Q: What is the target, and where does the binder sit?

A: The target is a putative bacterial pre-16S rRNA nuclease. The site combines strand residues with nearby loops and helices, and a 64-residue minibinder meets it with two helices and their connecting loop. All structures and binding effects here are computed predictions, not experimental measurements.

Q: Here is the target sequence: MKRYLAIDPGGKRTGLALGDDLTKLASPLDVIQTASPTERLRQIRDAIEREQPDELVLGLPLNMDGSEGPAAKAARLFADELREATQLEVHLADERLTSDVADQQMARTGLTHKQKKQLRDALAAATLLQDFLNQSA

And here is the starting binder, our initial parent sequence: MSEREEIVERMKEARAKLAIRHRARAARLQSVIEHGERPGIDLDTLKILLLFYENTYKRLEAEQ

A model of the two together, with the target as the first chain:
Amino acid sequence: MKRYLAIDPGGKRTGLALGDDLTKLASPLDVIQTASPTERLRQIRDAIEREQPDELVLGLPLNMDGSEGPAAKAARLFADELREATQLEVHLADERLTSDVADQQMARTGLTHKQKKQLRDALAAATLLQDFLNQSA
Amino acid sequence: MSEREEIVERMKEARAKLAIRHRARAARLQSVIEHGERPGIDLDTLKILLLFYENTYKRLEAEQ
């Protein structure tokens, strides 16, 4: 059984989620609220130390046509930084992909629409991770 | 036959461990909320995370 920490970076907000390849359940973990790349990495490393994931999943924000814009290129550089800092394998996951199954699994949270909107960054990371786990053997 | 039974038992163990981790996370969130010691995340977001983890671990425990 491998445990994964997913990271969905944004400008000022980065969503985190946890899951594993046996239960295939992704859960929102946290929202990191900083614009500082140094502080973001510090908080991600702190989460890794606490949660002890085996591997990482990082969102790859491709353009809708599949091309890489500045955000996707920044994600690839950040993946290299994470690999160096943590010595963990980092998987890049296509953020364009929406799965009805992953969305339905997140709908079973027991949260209201307003509460889900408040957690949107962490829930996006959980949806990304859920899609990743659903595609893994 | 024993291979299928091993997979089922590993799944049960993994779900039990997941419930324990969610319960532990809920306890940590409760402590942070009570002490107000988490810069960079608002109190409403922490309370909603707590509700998520409480709902989830209770569901996982009920399925066992």

What does the binder substitution L49M do?

A: The variant is predicted to bind about as tightly, so the parent sequence stays. In helix 2, L49 rests against target P28, L29 and L119, while methionine keeps only P28 and L29. Elsewhere, binder R15 gains contact with target T23, and binder R25 leaves target L29.

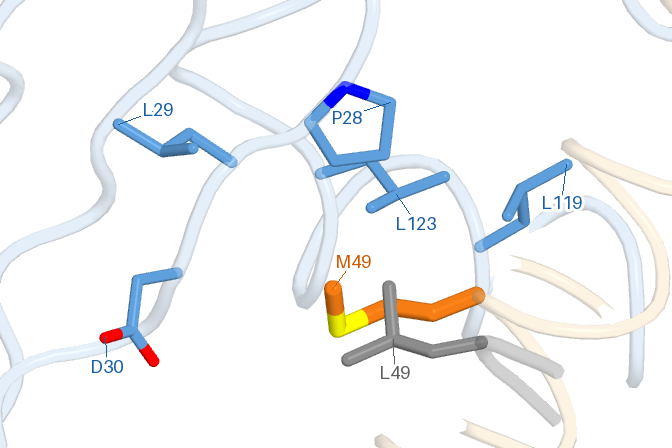
L49M near target P28, L29 and L119, with the old side chain gray, the new one orange and target residues blue. In every panel, a dashed line is a polar contact in that particular model; the text counts only contacts that most of the models share.

Q: What about A14L, R28E and D42P together?

A: This variant is predicted to bind more weakly. Binder A14, in helix 1, lies against target L22, while R28 and D42 only graze the target. Leucine may crowd that spot, but no reliable pose emerges and the substitutions cannot be separated.

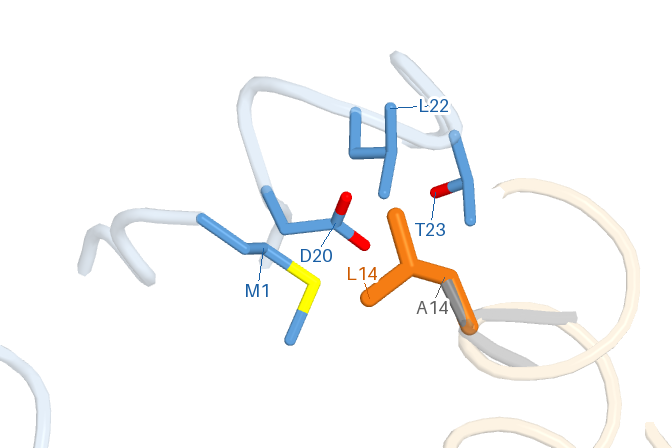
A14L overlaid on the parent pose, near target L22 and T23.

Q: And G40D, L49A and Y53V?

A: Predicted binding is weaker, and the pose changes. None of these positions keeps a steady target contact. The smaller side chains give up L49's packing and Y53's hydrogen bond to the backbone of target P28, which plausibly matter more than loop G40's glancing contact.

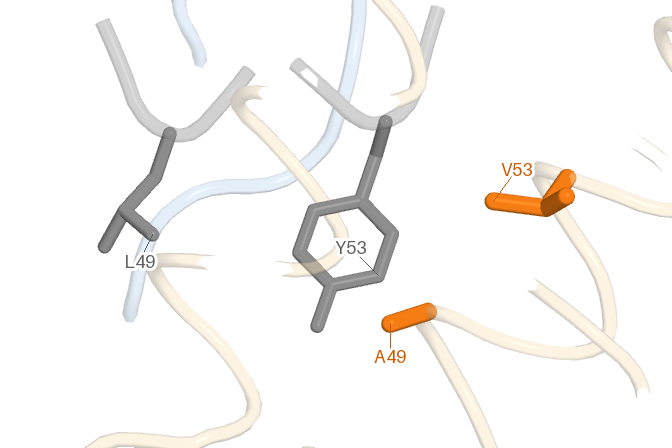
L49A and Y53V, with the old binder overlaid on the new pose.

Q: How does K47R fare?

A: It is predicted to bind more tightly and becomes the parent sequence. Neither side chain at this helix 2 position steadily touches the target. Binder R15 gains contact with target T23, but the contacts offer no clear explanation.

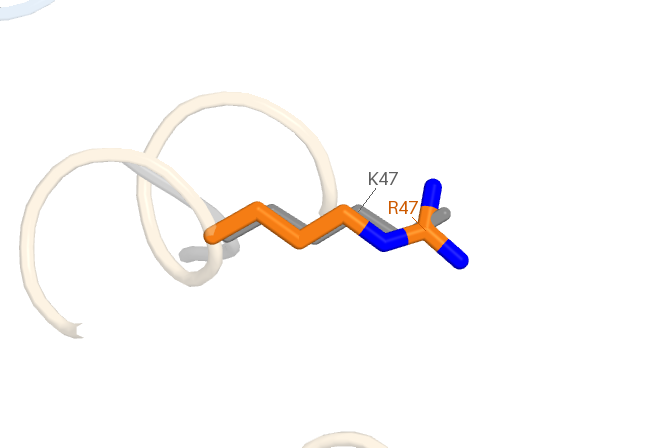
K47R on the binder.

Q: What happens with R38E, I48T and L51H?

A: The variant is predicted to bind far more weakly, with no dependable pose. In the parent sequence, loop R38 forms a salt bridge with target D30, and I48 and L51 both meet target L111. Charge reversal and lost hydrophobic packing could each contribute.

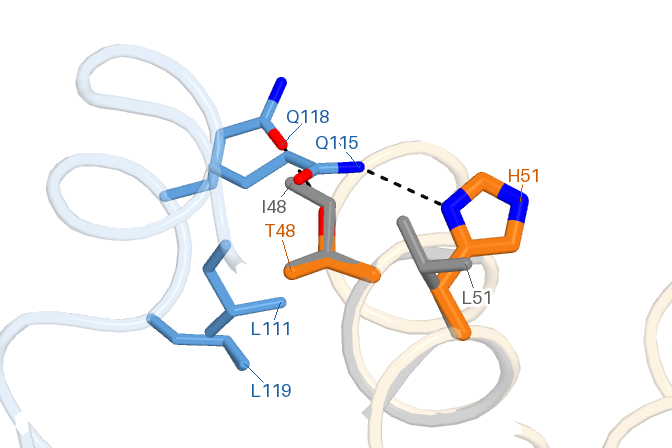
I48T and L51H near target L111, Q115, Q118 and L119.

Q: And R59L alone?

A: Much weaker binding is predicted, and the placement is uncertain. R59, in helix 2, donates a hydrogen bond to the backbone of target R108. Leucine's side chain cannot, which may be part of the reason.

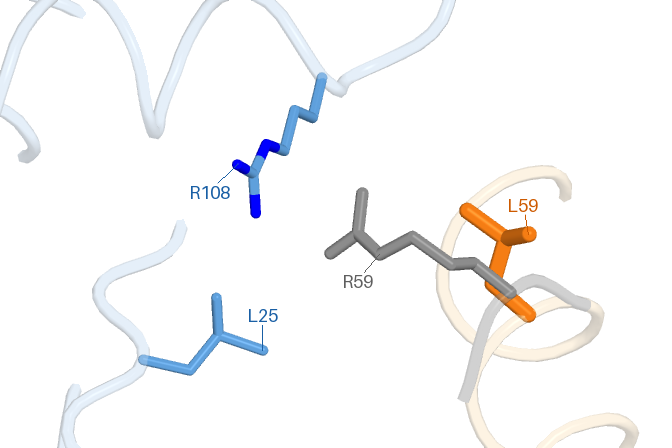
R59L near target L25 and R108.

Q: What do R25Y, D44K and L51F do?

A: Together they are predicted to make the binder bind far more weakly, without a settled pose. Binder R25 touches target L29 and pairs with target E51, a salt bridge tyrosine cannot make. The charge reversal near target Q118 or the larger ring beside target L111 might also hurt.

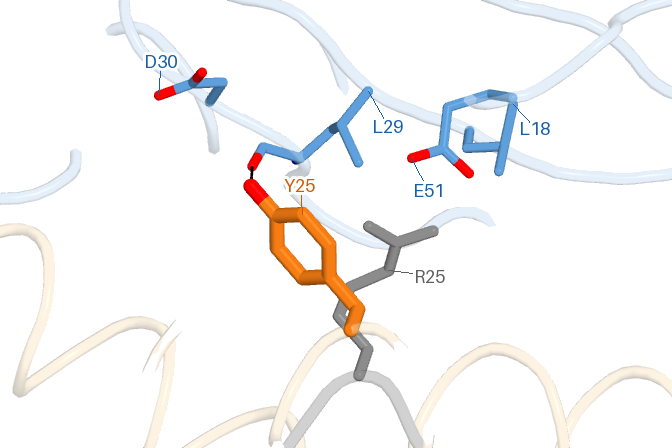
R25Y near target L29 and E51.

Q: How about L49W?

A: It is predicted to bind far more weakly and cannot be placed reliably. Tryptophan is probably too bulky for leucine's space among target P28, L29 and L119.

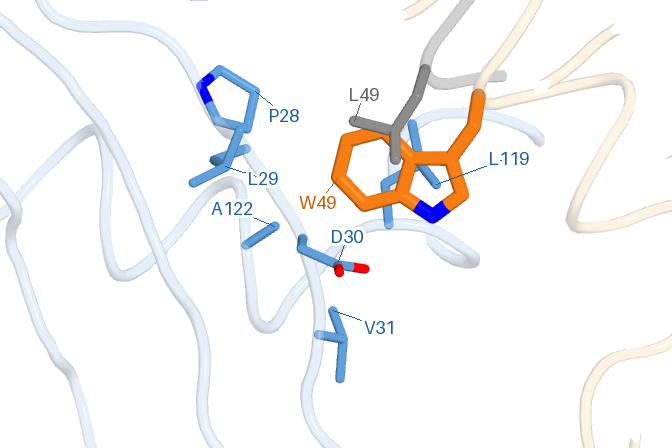
L49W near target P28, L29, V31 and L119.

Q: And L49R?

A: Again, predicted binding is much weaker, with no trustworthy pose. Arginine would bring a charge into that same nonpolar patch, where shedding its water is likely costly.

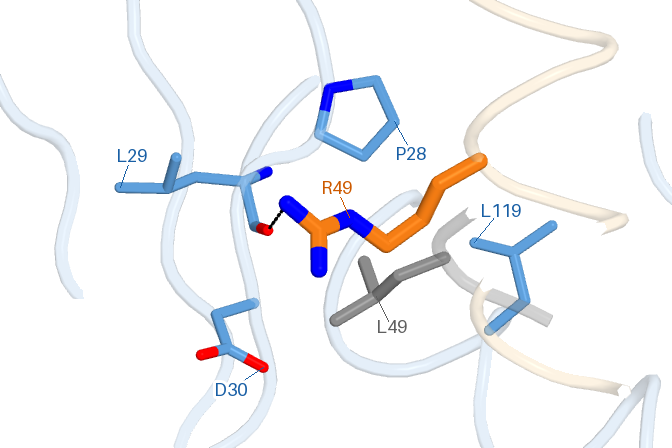
L49R near target P28, L29, D30 and L119.

Q: What comes of R25K, T45V and I48T?

A: This variant is predicted to bind more tightly and becomes the parent sequence, retaining K47R. V45 trades threonine's hydrogen bond to target Q118 for nonpolar contact with target V31. T48 now hydrogen-bonds to that glutamine while still touching target L111, Q115 and L119. K25 only brushes target L29 and E51, and binder D42 loses its bond to target Q118. No substitution earns the credit alone, though I48T is evidently tolerated in this company.

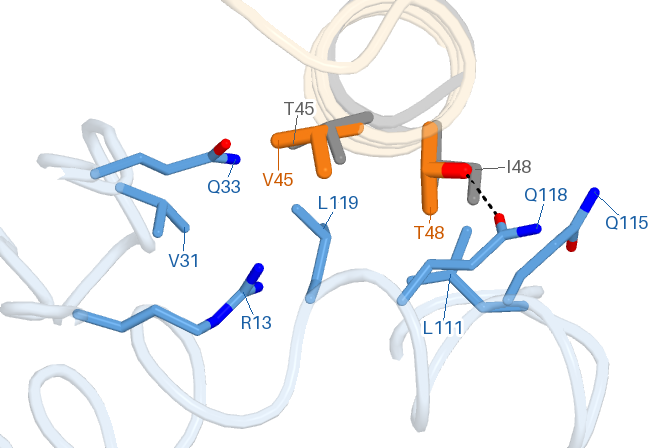
I48T and T45V near target V31, L111, Q115, Q118 and L119.

Q: What does L18I do?

A: The variant is predicted to bind far more weakly. Both side chains reach from helix 1 to target T23 and L25, so the contacts do not explain the drop. Isoleucine's lower preference for helices is one possibility.

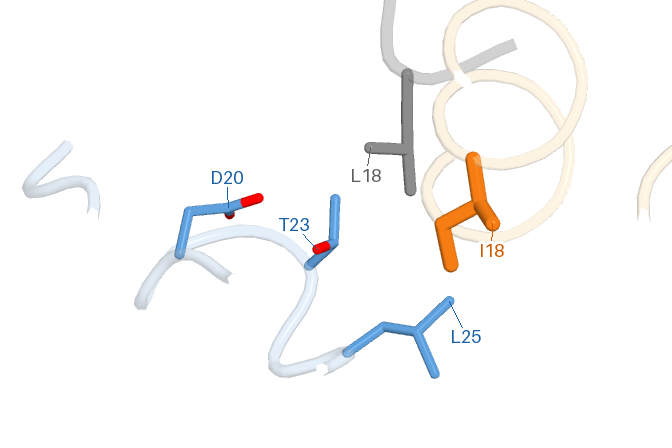
L18I near target T23 and L25.

Q: And L49I?

A: Much weaker binding is predicted, leaving the pose unresolved. Isoleucine matches leucine's size but branches nearer the backbone, suggesting that shape matters against target P28, L29 and L119.

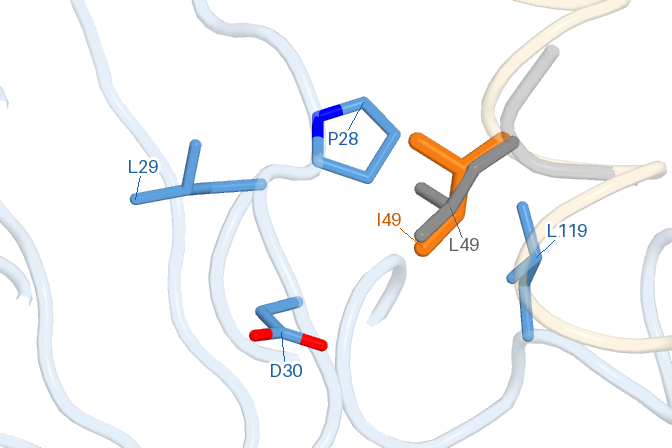
L49I near target P28, L29 and L119.

Q: How do R38Q, L51Q and R59Y fare?

A: The combination is predicted to bind far more weakly, with no reliable placement. It removes the charge that pairs with target D30 and puts a polar group by target L111, either of which could hurt. In this parent sequence R59 merely sits near the like-charged target R108, so its role is unclear.

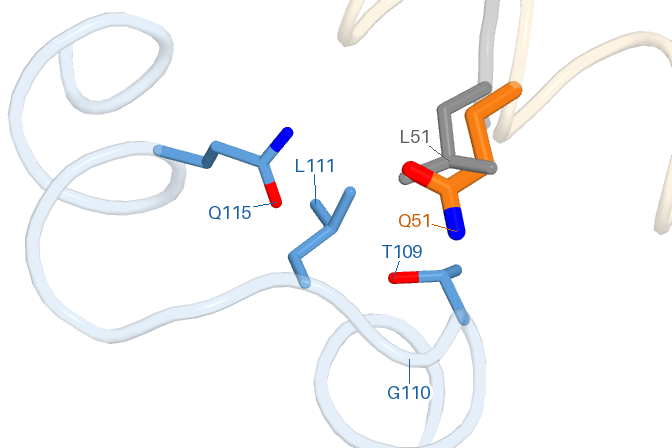
L51Q near target T109, G110, L111 and Q115.

Q: What about F52M?

A: Predicted binding is far weaker, and the pose is in doubt. F52, in helix 2, lies against target S27, P28 and T109. Flexible methionine probably cannot replace a flat ring spanning strand and loop.

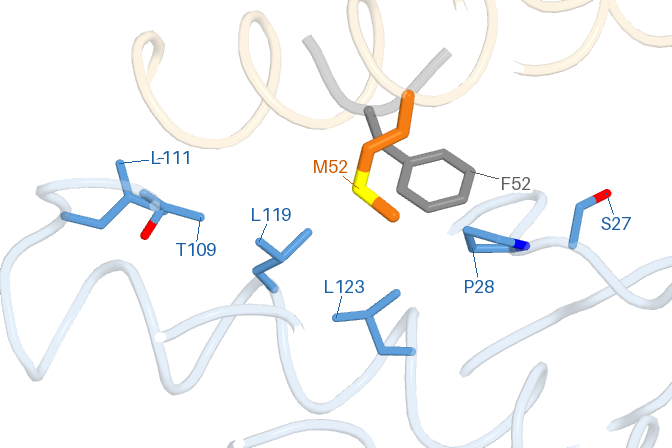
F52M near target S27, P28 and T109.

Q: And T48F?

A: It is predicted to bind much more weakly, without a dependable pose. Phenylalanine lacks the hydroxyl that bonds to target Q118, but so does the original isoleucine, so crowding among target L111, Q115 and L119 seems the likelier cause.

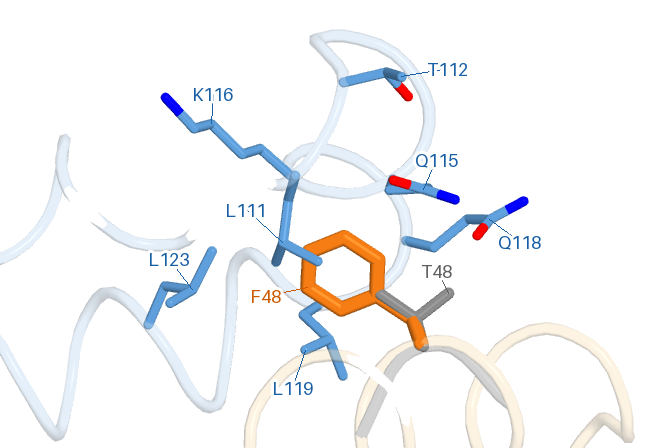
T48F overlaid on the parent pose, near target L111, Q115, Q118 and L119.

Q: What is the effect of R38Y?

A: The variant is predicted to bind far more weakly, and no clear pose emerges. Tyrosine cannot keep the salt bridge to target D30. As a lone substitution, it supports the inference that this charge pair matters.

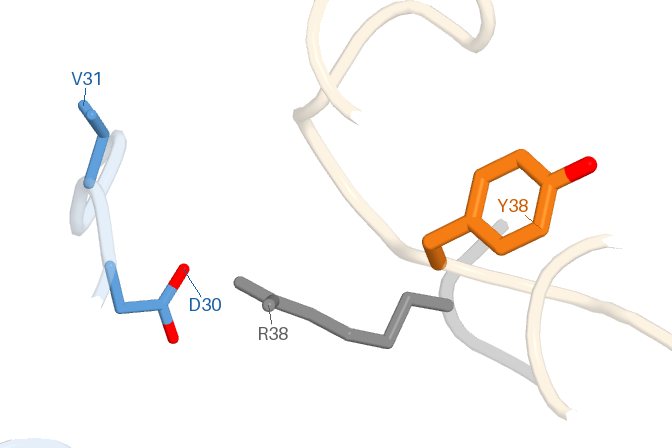
R38Y overlaid on the parent pose, near target D30 and V31.

Q: How about F52L?

A: Far weaker binding is predicted, again with uncertain placement. Like methionine, leucine is hydrophobic but has no ring to lay against target S27, P28 and T109, so hydrophobicity alone seems insufficient.

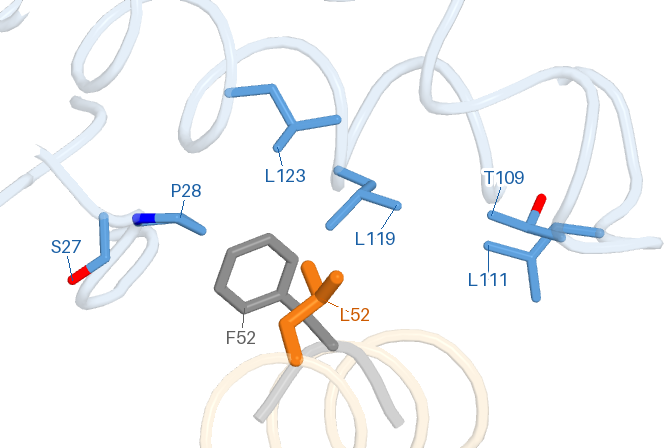
F52L near target S27, P28 and T109.

Q: And M11V?

A: It is predicted to bind more tightly and becomes the parent sequence. In helix 1, M11 touches target L22 and T23, whereas valine touches only L22. A compact side chain may lose less freedom on binding, but the contacts alone do not explain the gain.

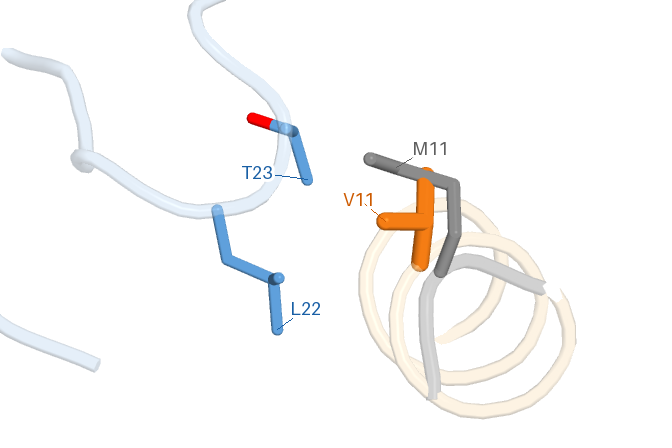
M11V near target L22 and T23.

Q: Which design is best overall?

A: The one carrying M11V, R25K, T45V, K47R and I48T. It is predicted to bind far more tightly than the starting binder, with a confidently modelled interface. Its sequence is: MSEREEIVERVKEARAKLAIRHRAKAARLQSVIEHGERPGIDLDVLRTLLLFYENTYKRLEAEQ

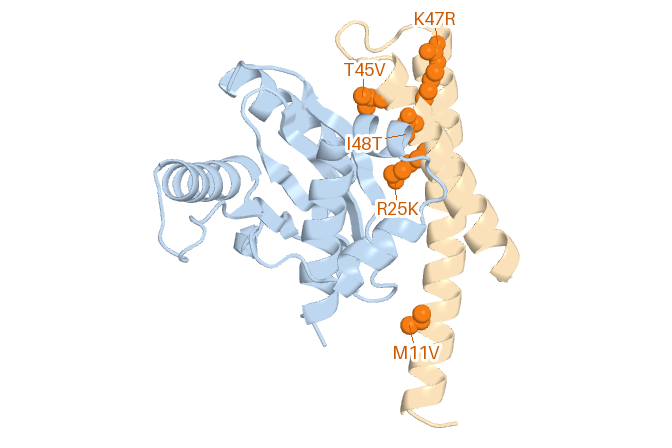
The final complex, with the target pale blue, the binder pale orange and side chains that differ from the start as orange spheres.

Q: What does this target want from a binder?

A: Along helix 2, the predictions favor closely fitted side chains: leucine at 49 against target P28, L29 and L119, with methionine tolerated, and phenylalanine at 52 against target S27, P28 and T109. V45 on target V31 and T48 bonding to target Q118 are favored as a group with K25, which pairs with target E51 in the final model. Binder L51 covers target L111, while Y53 and N55 bond to the target backbone, though none is tested alone.

Along helix 1, they favor compact V11 and A14 beside target L22, and leucine at 18 against target T23 and L25, with binder H22 bonding to target S27. They also favor arginine at 38, opposite target D30, and at 47 and 59 for less clear reasons.

They disfavor tryptophan or arginine at 49, isoleucine at 18 or 49, a large ring at 48, and removing either the ring at 52 or the positive charge at 38.